Mutating a nanobody against a Halioglobus DUF4440 protein

The target is a DUF4440 domain-containing protein from Halioglobus sp., and the sequence used may be just one domain of it.

Target sequence: MDQSHHKVLESQERELVSPDSRKNRSRIAELLADNFEEYGSSGKVFRKSDVLASLGSSVNYSLTDFSFRDIAKGITLVKYRSQTEGQVALRSSIWVQSEGNWRLLHHQATVVPHAT

The binder is a nanobody of 118 residues.

Starting sequence: QVQLVESGGGLVQPGGSLRLSCVDSRSLIGYLLSNWYRQAPGKERELVAALRLDGSTKYADSVKGRFTISRDNAKNTVYLQMRDLKPEDTAVYYCNLYSPSGLVTFPWGQGTQVTVSS

The two are predicted to dock like this:
């Protein structure tokens, strides 16, 4: 499989959580599939409308340890670790390619307990 | 119009107490990470307290034992209870809320001023 899209997907994961990138509502909307869902760490299901309801950002993330698994043509599992001042999480995302563009279909973050 | 509204600040004497409130218009507070930050004049915004989804807390060393973060999901409110206030606690206090993924967020609100003066 062509692996050049892995760099694109890493860049897009960074865009989705970057304070500067989130100022561009149209771009963030392009990165999300219309039927996007996130299973939140609290058990709430968030949808594209929940993301787009507010794009102001107050948090910077450090994203590391990216790995990729091409499940099928145009379908890639992305996994990585995120860190903020107050939280570490393990992340999984399913990206799907449609009309030449990669869109986030599903995201899940598992919070790593701090000193538990 | 998604916004956080901070309140409860004011002018107090050293040793006094205040309780700050942060109201979430999206009714998501129980599903989000919650923090309080403060910014004194000429300084960068700093983390004061964090409340994690599992209920654990983190505090800046300068406020440990004096400040308590909590939430009331029914009122969509995060609190910062401040006791034994000191002049160095003088700042504008801001809350923030965000999902662990960083996809569901709030912009910074206007904050609430706390002034501790003799």
């Amino acid at each position: 499989m062509d692996q050049s899209h892995h760099k694109v997907l890493e860049s897009q994961e960074r865009e989705l959580v970057s304070p500067d990138s989130r100022k561009n509502r149209s771009r963030i909307a392009e990165l999300l599939a219309d039927n996007f869902e996130e299973y939140g760490s609290s058990g709430k299901v968030f949808r594209k409308s929940d993301v787009l309801a507010s794009l102001g950002s107050s948090v910077n993330y450090s994203l590391t340890d990216f790995s990729f698994r091409d499940i099928a043509k145009g379908i890639t599992l992305v996994k990585y670790r995120s860190q903020t001042e107050g939280q570490v999480a393990l992340r999984s995302s399913i990206w799907v390619q449609s009309e030449g563009n990669w869109r986030l279909l599903h995201h899940q973050a598992t919070v790593v307990p701090h000193a538990t | 119009q998604v916004q956080l509204v901070e309140s409860g600040g004011g002018l107090v004497q050293p040793g006094g107490s205040l309780r700050l409130s942060c109201v979430d218009s999206r009714s998501l507070i129980g599903y989000l990470l919650s923090n309080w930050y403060r910014q004194a004049p000429g300084k960068e915004r700093e983390l004061v307290a964090a409340l994690r989804l599992d209920g654990s807390t983190k505090y800046a060393d300068s406020v440990k034992g004096r400040f308590t973060i909590s939430r009331d999901n029914a009122k969509n409110t995060v609190y910062l209870q401040m006791r034994d206030l000191k002049p160095e606690d003088t700042a504008v206090y801001y809350c923030n809320l965000y999902s662990p993924s960083g996809l569901v967020t709030f912009p910074w609100g206007q904050g609430t001023q706390v002034t501790v003066s003799s």

The target's site draws on helices (Leu16, Arg22, Asp50 to Ser54), strands (Glu38, Lys44, Phe46, Arg91, His107, Ala109, Val111) and loops (Ser41, Ser42, Leu55 to Val59, Tyr61, Glu85). Numbering runs sequentially along each chain, without an antibody numbering scheme. Every structure and every verdict on binding here comes from computation, not measurement. Each step mutates the parent, meaning the best design so far.

1. Is T105L, in CDR3, tolerated without loss of affinity? Result: No, a large loss is predicted. In the parent, binder Thr105 hydrogen-bonds to target Arg22 and the backbone of Gly56, while its own backbone bonds to target Ser54. The variant yields no reliable model of the complex. Leucine is bulkier and has no hydroxyl, so it probably suits these polar surroundings poorly.

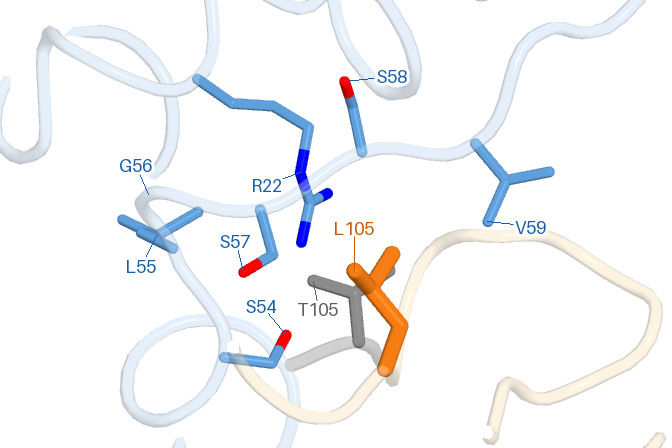
Binder mutation T105L beside target Arg22 and Ser54 to Val59, with the old side chain gray, the new one orange and target residues blue. In every panel, a dashed line is a polar contact in that particular model; some don't hold up in repeat predictions, and the text doesn't count them.

2. Is the CDR1 variant L28F a stronger binder than the parent? Result: No, it is predicted to be weaker. Binder Leu28 rests against target Lys44 and Phe46, and phenylalanine keeps both while also reaching Asp50. Elsewhere, contacts are traded: binder Ser99 gains target Phe46, but binder Pro100 leaves target Val111 and binder Gly102 loses its bond to target Arg22. The larger ring may unsettle CDR3.

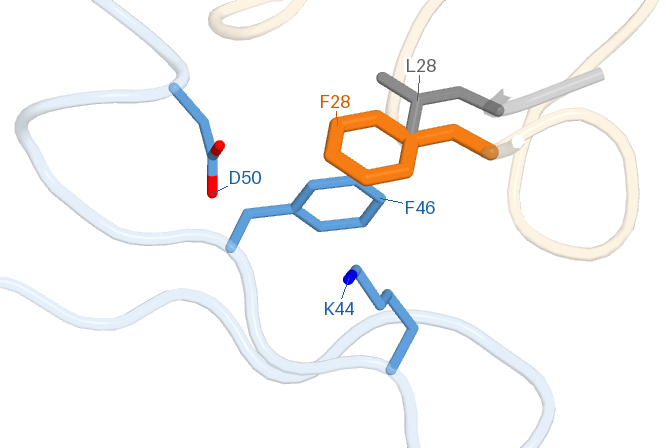
Binder mutation L28F with target Lys44, Phe46 and Asp50.

3. How would you describe the impact of F106D, in CDR3, on binding? Result: Strongly negative, by prediction. Binder Phe106 only grazes target Ser54, Gly56 and Ser57, yet with aspartate no dependable pose emerges. Such light contacts do not explain the loss. The ring may support the CDR3 loop itself, a job a small charged group would do badly.

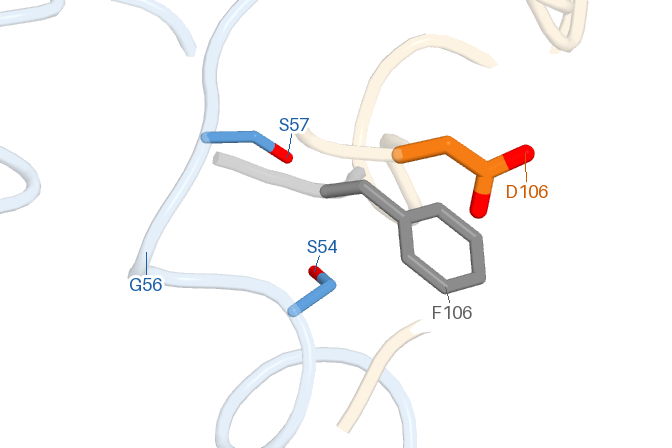
Binder mutation F106D with target Ser54, Gly56 and Ser57.

4. Is the CDR3 pair S99T+F106D worth making? Result: Probably not; binding is predicted to fall sharply. Binder Ser99 bonds through its backbone to target Tyr61, and threonine adds a methyl while keeping the hydroxyl. No trustworthy complex is found. Because F106D does the same alone, this step says little about S99T.

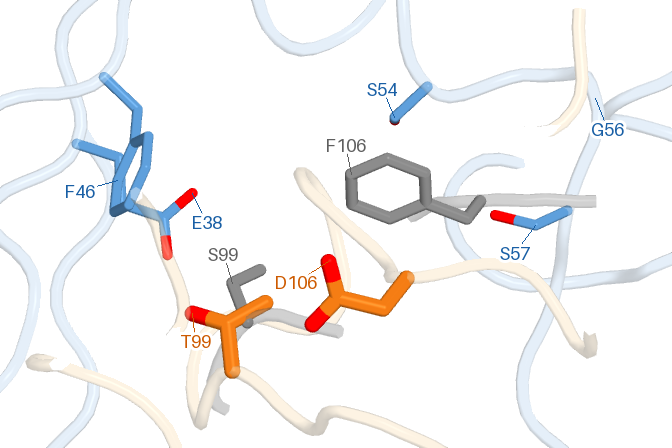
Binder mutations S99T+F106D with target Glu38, Phe46, Ser54, Gly56 and Ser57.

5. Does the binder tolerate Y31S, in CDR1, without losing affinity? Result: No, computed affinity drops steeply. Binder Tyr31 lies against target Ser42 and Lys44, and the serine variant cannot be placed with confidence. Serine keeps a hydroxyl but gives up the ring, suggesting that tyrosine's broad surface and reach matter here.

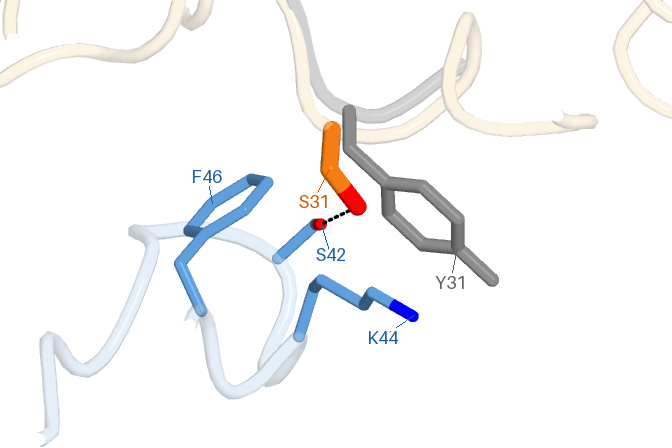
Binder mutation Y31S with target Ser42, Lys44 and Phe46.

6. Does R26S+T105N, spanning CDR1 and CDR3, make a stronger binder than the parent? Result: Yes, stronger in the prediction. Binder Arg26 gives up its bond to the backbone of target Asp50, and serine makes no lasting contact. Binder Asn105 drops threonine's bond to target Arg22, but pairs backbone to backbone with Ser54 and Gly56, lies against Ser57, and bonds to Ser58 and the backbone of Val59. An amide can both donate and accept hydrogen bonds, which plausibly suits this serine-rich loop, though neither mutation is tested alone. Both are carried forward.

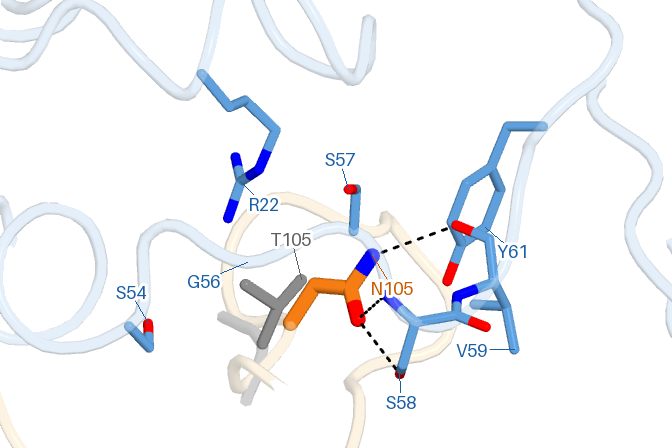
Binder mutation T105N with target Arg22, Ser54, Gly56 to Val59 and Tyr61.

7. What is the impact of Y98R+P100T, both in CDR3, on binding? Result: Positive, according to the model. Binder Tyr98 leans on target Val59; arginine keeps that contact, adds hydrogen bonds to Ser58 and Tyr61, and forms a salt bridge with Glu85. Binder Pro100 touches target Ser41 and Val111, whereas threonine hydrogen-bonds to Ser41, sits against Ala109 and bonds through its backbone to Tyr61. Both appear to supply polar partners for nearby target groups, and the credit cannot be divided. Both join the parent.

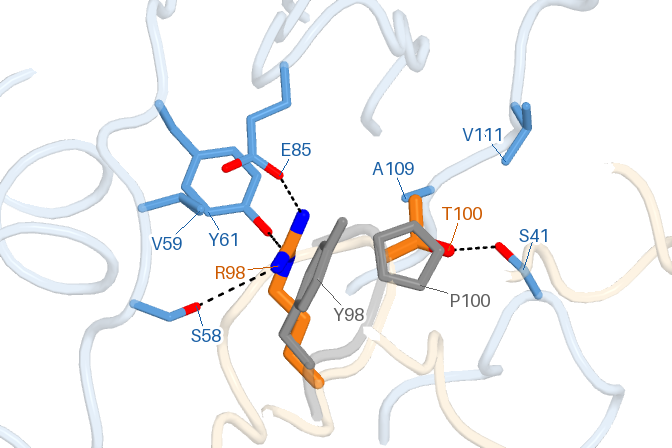
Binder mutations Y98R+P100T with target Ser41, Ser58, Val59, Tyr61, Glu85, Ala109 and Val111.

8. Would R52Y+F106D, in CDR2 and CDR3, be worth it? Result: Probably not; much weaker binding is expected. In the parent, binder Arg52 rests on target Gln87 and binder Phe106 brushes target Ser54 and Gly56. The variant has no credible pose. F106D was already damaging alone in step 3, so the effect of exchanging arginine's charge for a ring remains unknown.

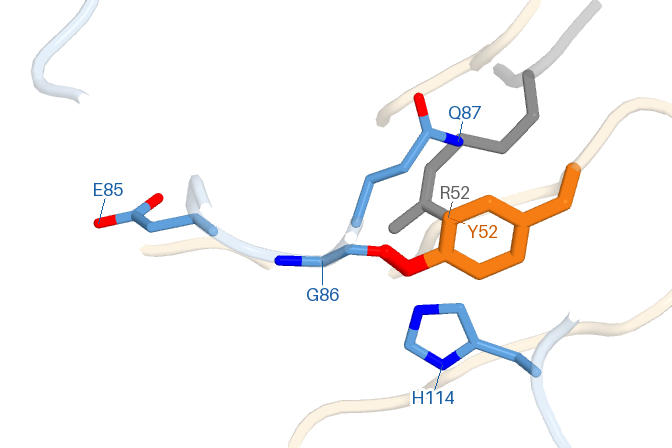
Binder mutation R52Y with target Glu85, Gly86, Gln87 and His114.

9. Is affinity preserved with L28A+V104T, in CDR1 and CDR3? Result: No, the predicted loss is large. Binder Leu28 only skims target Lys44 in this parent, and alanine makes no stable contact. Binder Val104 nestles among target Phe46, Asp50, Val51 and Ser54, but threonine retains only Phe46. Replacing a methyl with a hydroxyl in this partly greasy spot is a plausible cause, although L28A may contribute.

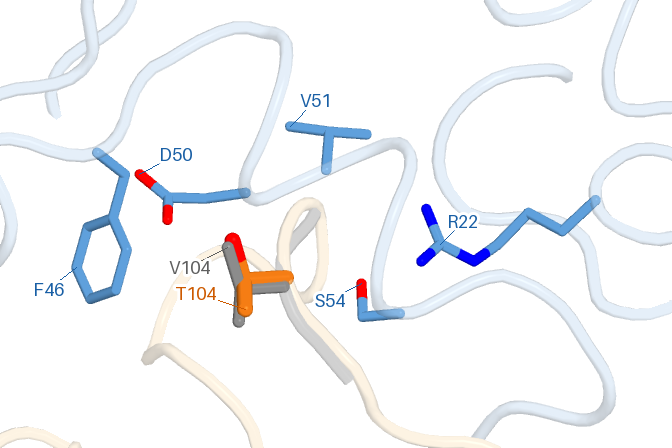
Binder mutation V104T with target Arg22, Phe46, Asp50, Val51 and Ser54.

10. Does Y31I+F106T, in CDR1 and CDR3, bind more strongly than the parent? Result: No, it is modelled as far weaker. Binder Tyr31 covers target Ser42 and Lys44, with a backbone bond to Ser42. Isoleucine keeps Lys44 and gains Phe46 but lets go of Ser42. Binder Thr106 just brushes target Gly56, where phenylalanine also reached Ser54. Both mutations replace a flat ring with a smaller branched group, and either could be responsible.

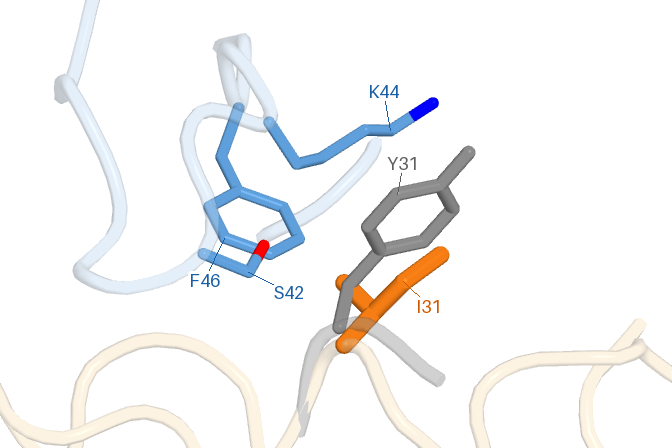
Binder mutation Y31I with target Ser42, Lys44 and Phe46.

11. How does the CDR3 pair N96S+L103V affect binding? Result: Very negatively, the prediction says. Binder Ser96 keeps asparagine's hydrogen bond to target Ser58 but loses the close packing against it. Binder Leu103 reaches target Leu16 and His107; valine meets Phe36, Glu38 and Val51 instead, preserving the backbone bond to Arg22. The shorter side chains may fill their spaces less well, though their effects are not separated.

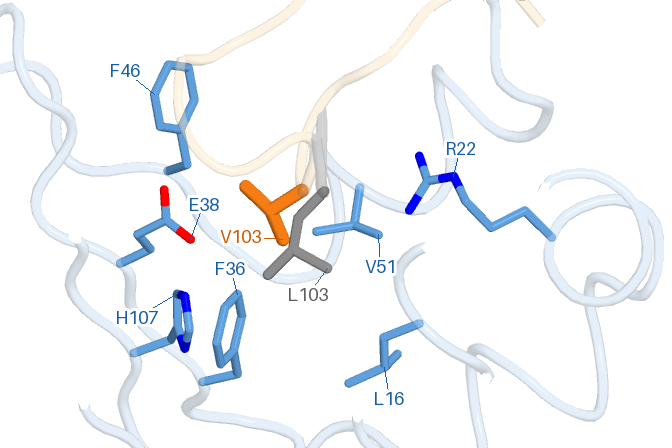
Binder mutation L103V with target Leu16, Arg22, Phe36, Glu38, Phe46, Val51 and His107.

12. Is there a case for Y31L+N105H, in CDR1 and CDR3? Result: Probably not; a steep fall in binding is predicted. Binder Leu31 reproduces tyrosine's contacts with target Ser42 and Lys44. Binder His105 keeps the backbone pairing with target Ser54 and Gly56, but exchanges asparagine's bond to Ser58 for one to the backbone of Ser57. Binder Asn96 also loses target Ser58. Disruption around that serine may matter, but these modest changes hardly explain so large a drop.

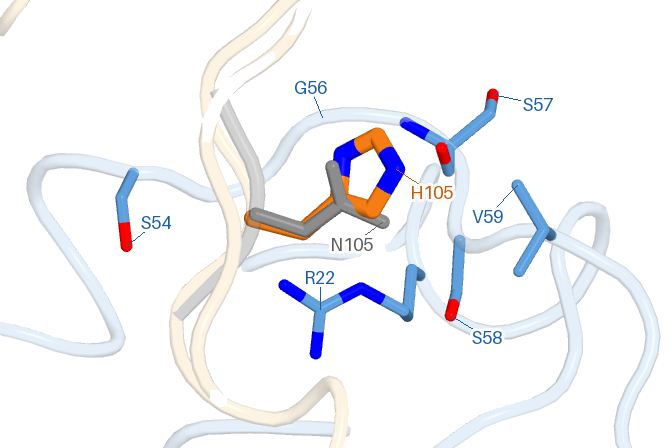
Binder mutation N105H with target Arg22, Ser54 and Gly56 to Val59.

13. Can Y31D+G102N, in CDR1 and CDR3, be made without costing affinity? Result: No, the computed cost is heavy. Binder Asp31 keeps the backbone bond to target Ser42 but loses tyrosine's packing with Ser42 and Lys44. Binder Gly102 bonds through its backbone to target Arg22 and Tyr61; asparagine instead touches Val17 and bonds to Tyr80 and Arg91, and the binder shifts position. A side chain may not fit where glycine sits, though the missing tyrosine ring could also be to blame.

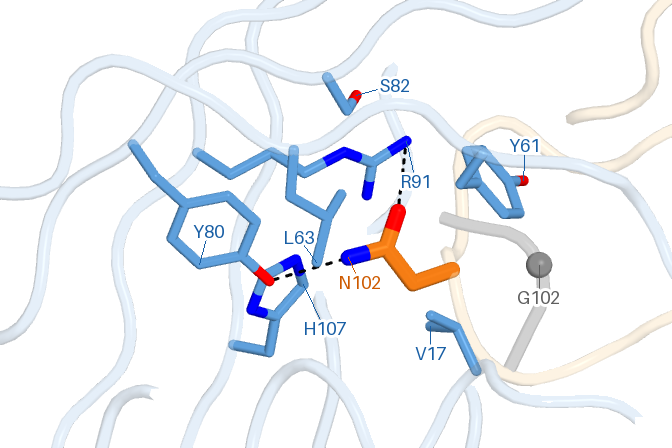
Binder mutation G102N with target Val17, Tyr61, Leu63, Tyr80, Ser82, Arg91 and His107.

14. Is Y31K+L53F, in CDR1 and CDR2, a stronger binder than the parent? Result: No, it is expected to be much weaker. In the parent, binder Tyr31 and Leu53 both meet target Ser42, with the tyrosine also touching Lys44 and the leucine Ser41. The variant settles into no convincing pose. The new lysine could repel target Lys44, or phenylalanine could crowd the serines.

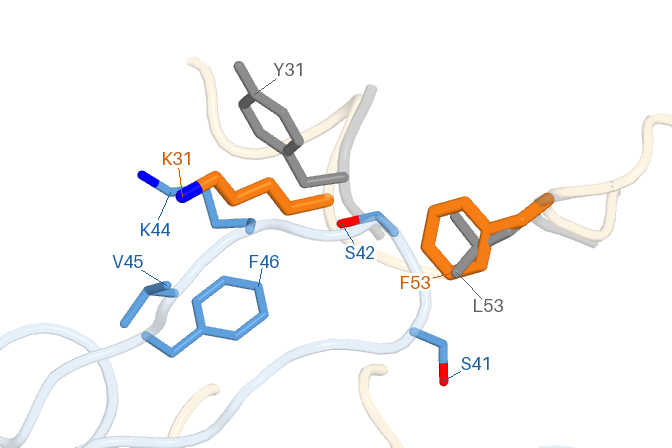
Binder mutations Y31K+L53F, laid onto the parent's pose, with target Ser41, Ser42, Lys44, Val45 and Phe46.

15. What do S101V+G102V, neighbors in CDR3, do to binding? Result: The predicted effect is strongly negative. Binder Ser101 hydrogen-bonds to target Glu38 and, through its backbone, to Arg91, while binder Gly102 holds target Arg22 and Tyr61. No reliable complex is obtained. The valines remove the hydroxyl facing the target's glutamate and add branched bulk, and either change might dislodge the loop.

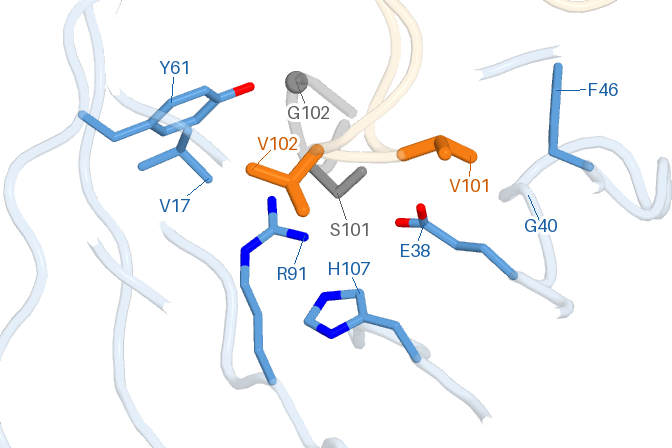
Binder mutations S101V+G102V with target Val17, Glu38, Gly40, Phe46, Tyr61, Arg91 and His107.

16. Is S99T on its own, in CDR3, worth making? Result: Probably, yes. A gain in binding is predicted. In this parent, binder Ser99 makes only glancing contact with target Glu38, Phe46 and Tyr61. Threonine sits against Phe46 and restores the backbone bond to Tyr61 lost in step 7. Binder Arg98 also settles against target Tyr61, although binder Val2 loses packing with target Ala53 and Ser54. The extra methyl probably fills a small gap, which fits F106D being the culprit in step 4. S99T is carried forward.

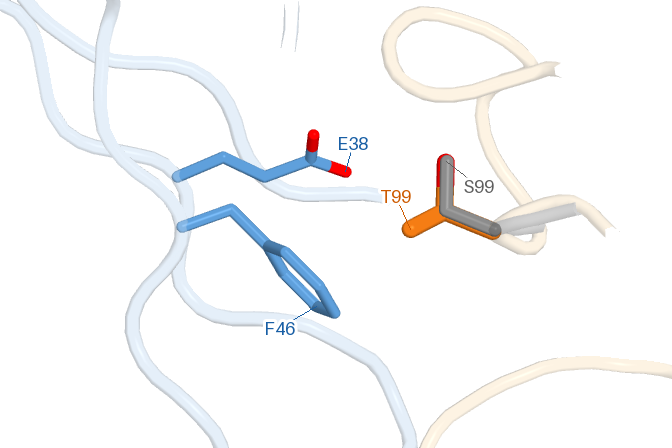
Binder mutation S99T with target Glu38 and Phe46.

17. Is the CDR3 pair T100V+G102A tolerated without loss of affinity? Result: No, predicted affinity falls a long way. Binder Thr100 bonds to target Ser41 and Tyr61 and touches Ala109 and Val111, next to the backbone bonds of binder Gly102. The variant gives no dependable pose. Valine keeps threonine's shape but lacks the hydroxyl for target Ser41, and alanine adds a methyl where room may be scarce. Either could account for the loss.

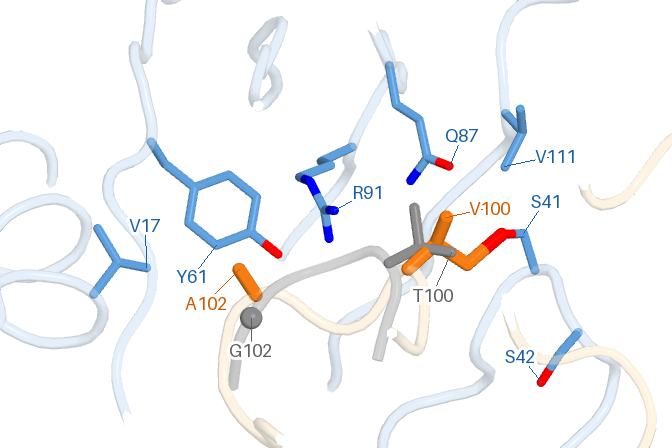
Binder mutations T100V+G102A with target Val17, Ser41, Ser42, Tyr61, Gln87, Arg91 and Val111.

The best design overall comes from step 16 and carries R26S+Y98R+S99T+P100T+T105N. It is predicted to bind far better than the starting design, with a confidently modelled interface.

Final sequence: QVQLVESGGGLVQPGGSLRLSCVDSSSLIGYLLSNWYRQAPGKERELVAALRLDGSTKYADSVKGRFTISRDNAKNTVYLQMRDLKPEDTAVYYCNLRTTSGLVNFPWGQGTQVTVSS

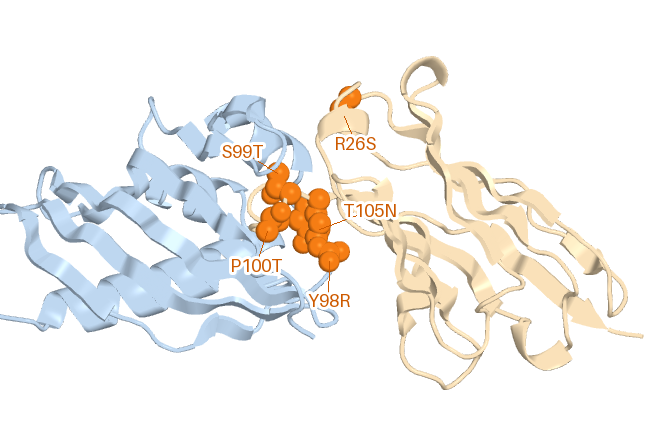
The whole final complex, with the target pale blue, the binder pale orange and side chains that differ from the start as orange spheres.

For this target, the predictions favor an interface carried by CDR3, with small residues at its center: binder Thr99 against target Phe46, Thr100 bonding to target Ser41, Ser101 bonding to target Glu38, and Gly102 offering its backbone to target Arg22 and Tyr61. Next come hydrophobic side chains, binder Leu103 for target Leu16, Phe36 and His107, and binder Val104 for target Phe46 and Val51. Polar partners are favored along the target's Ser54 to Tyr61 stretch, namely binder Asn96, Arg98 and Asn105, although the salt bridge from binder Arg98 to target Glu85 is absent from the final model. Outside CDR3, binder Tyr31 and Leu53 cover target Ser41, Ser42 and Lys44.

The clearest predicted liabilities, each tested alone, are binder mutations T105L, F106D, Y31S and, less severely, L28F. More broadly, the predictions favor keeping the rings at binder positions 31 and 106. They also argue against adding a side chain at 102, removing the hydroxyls at 100 and 101, shortening 103 or making 104 polar, though those warnings rest on paired mutations and are less certain.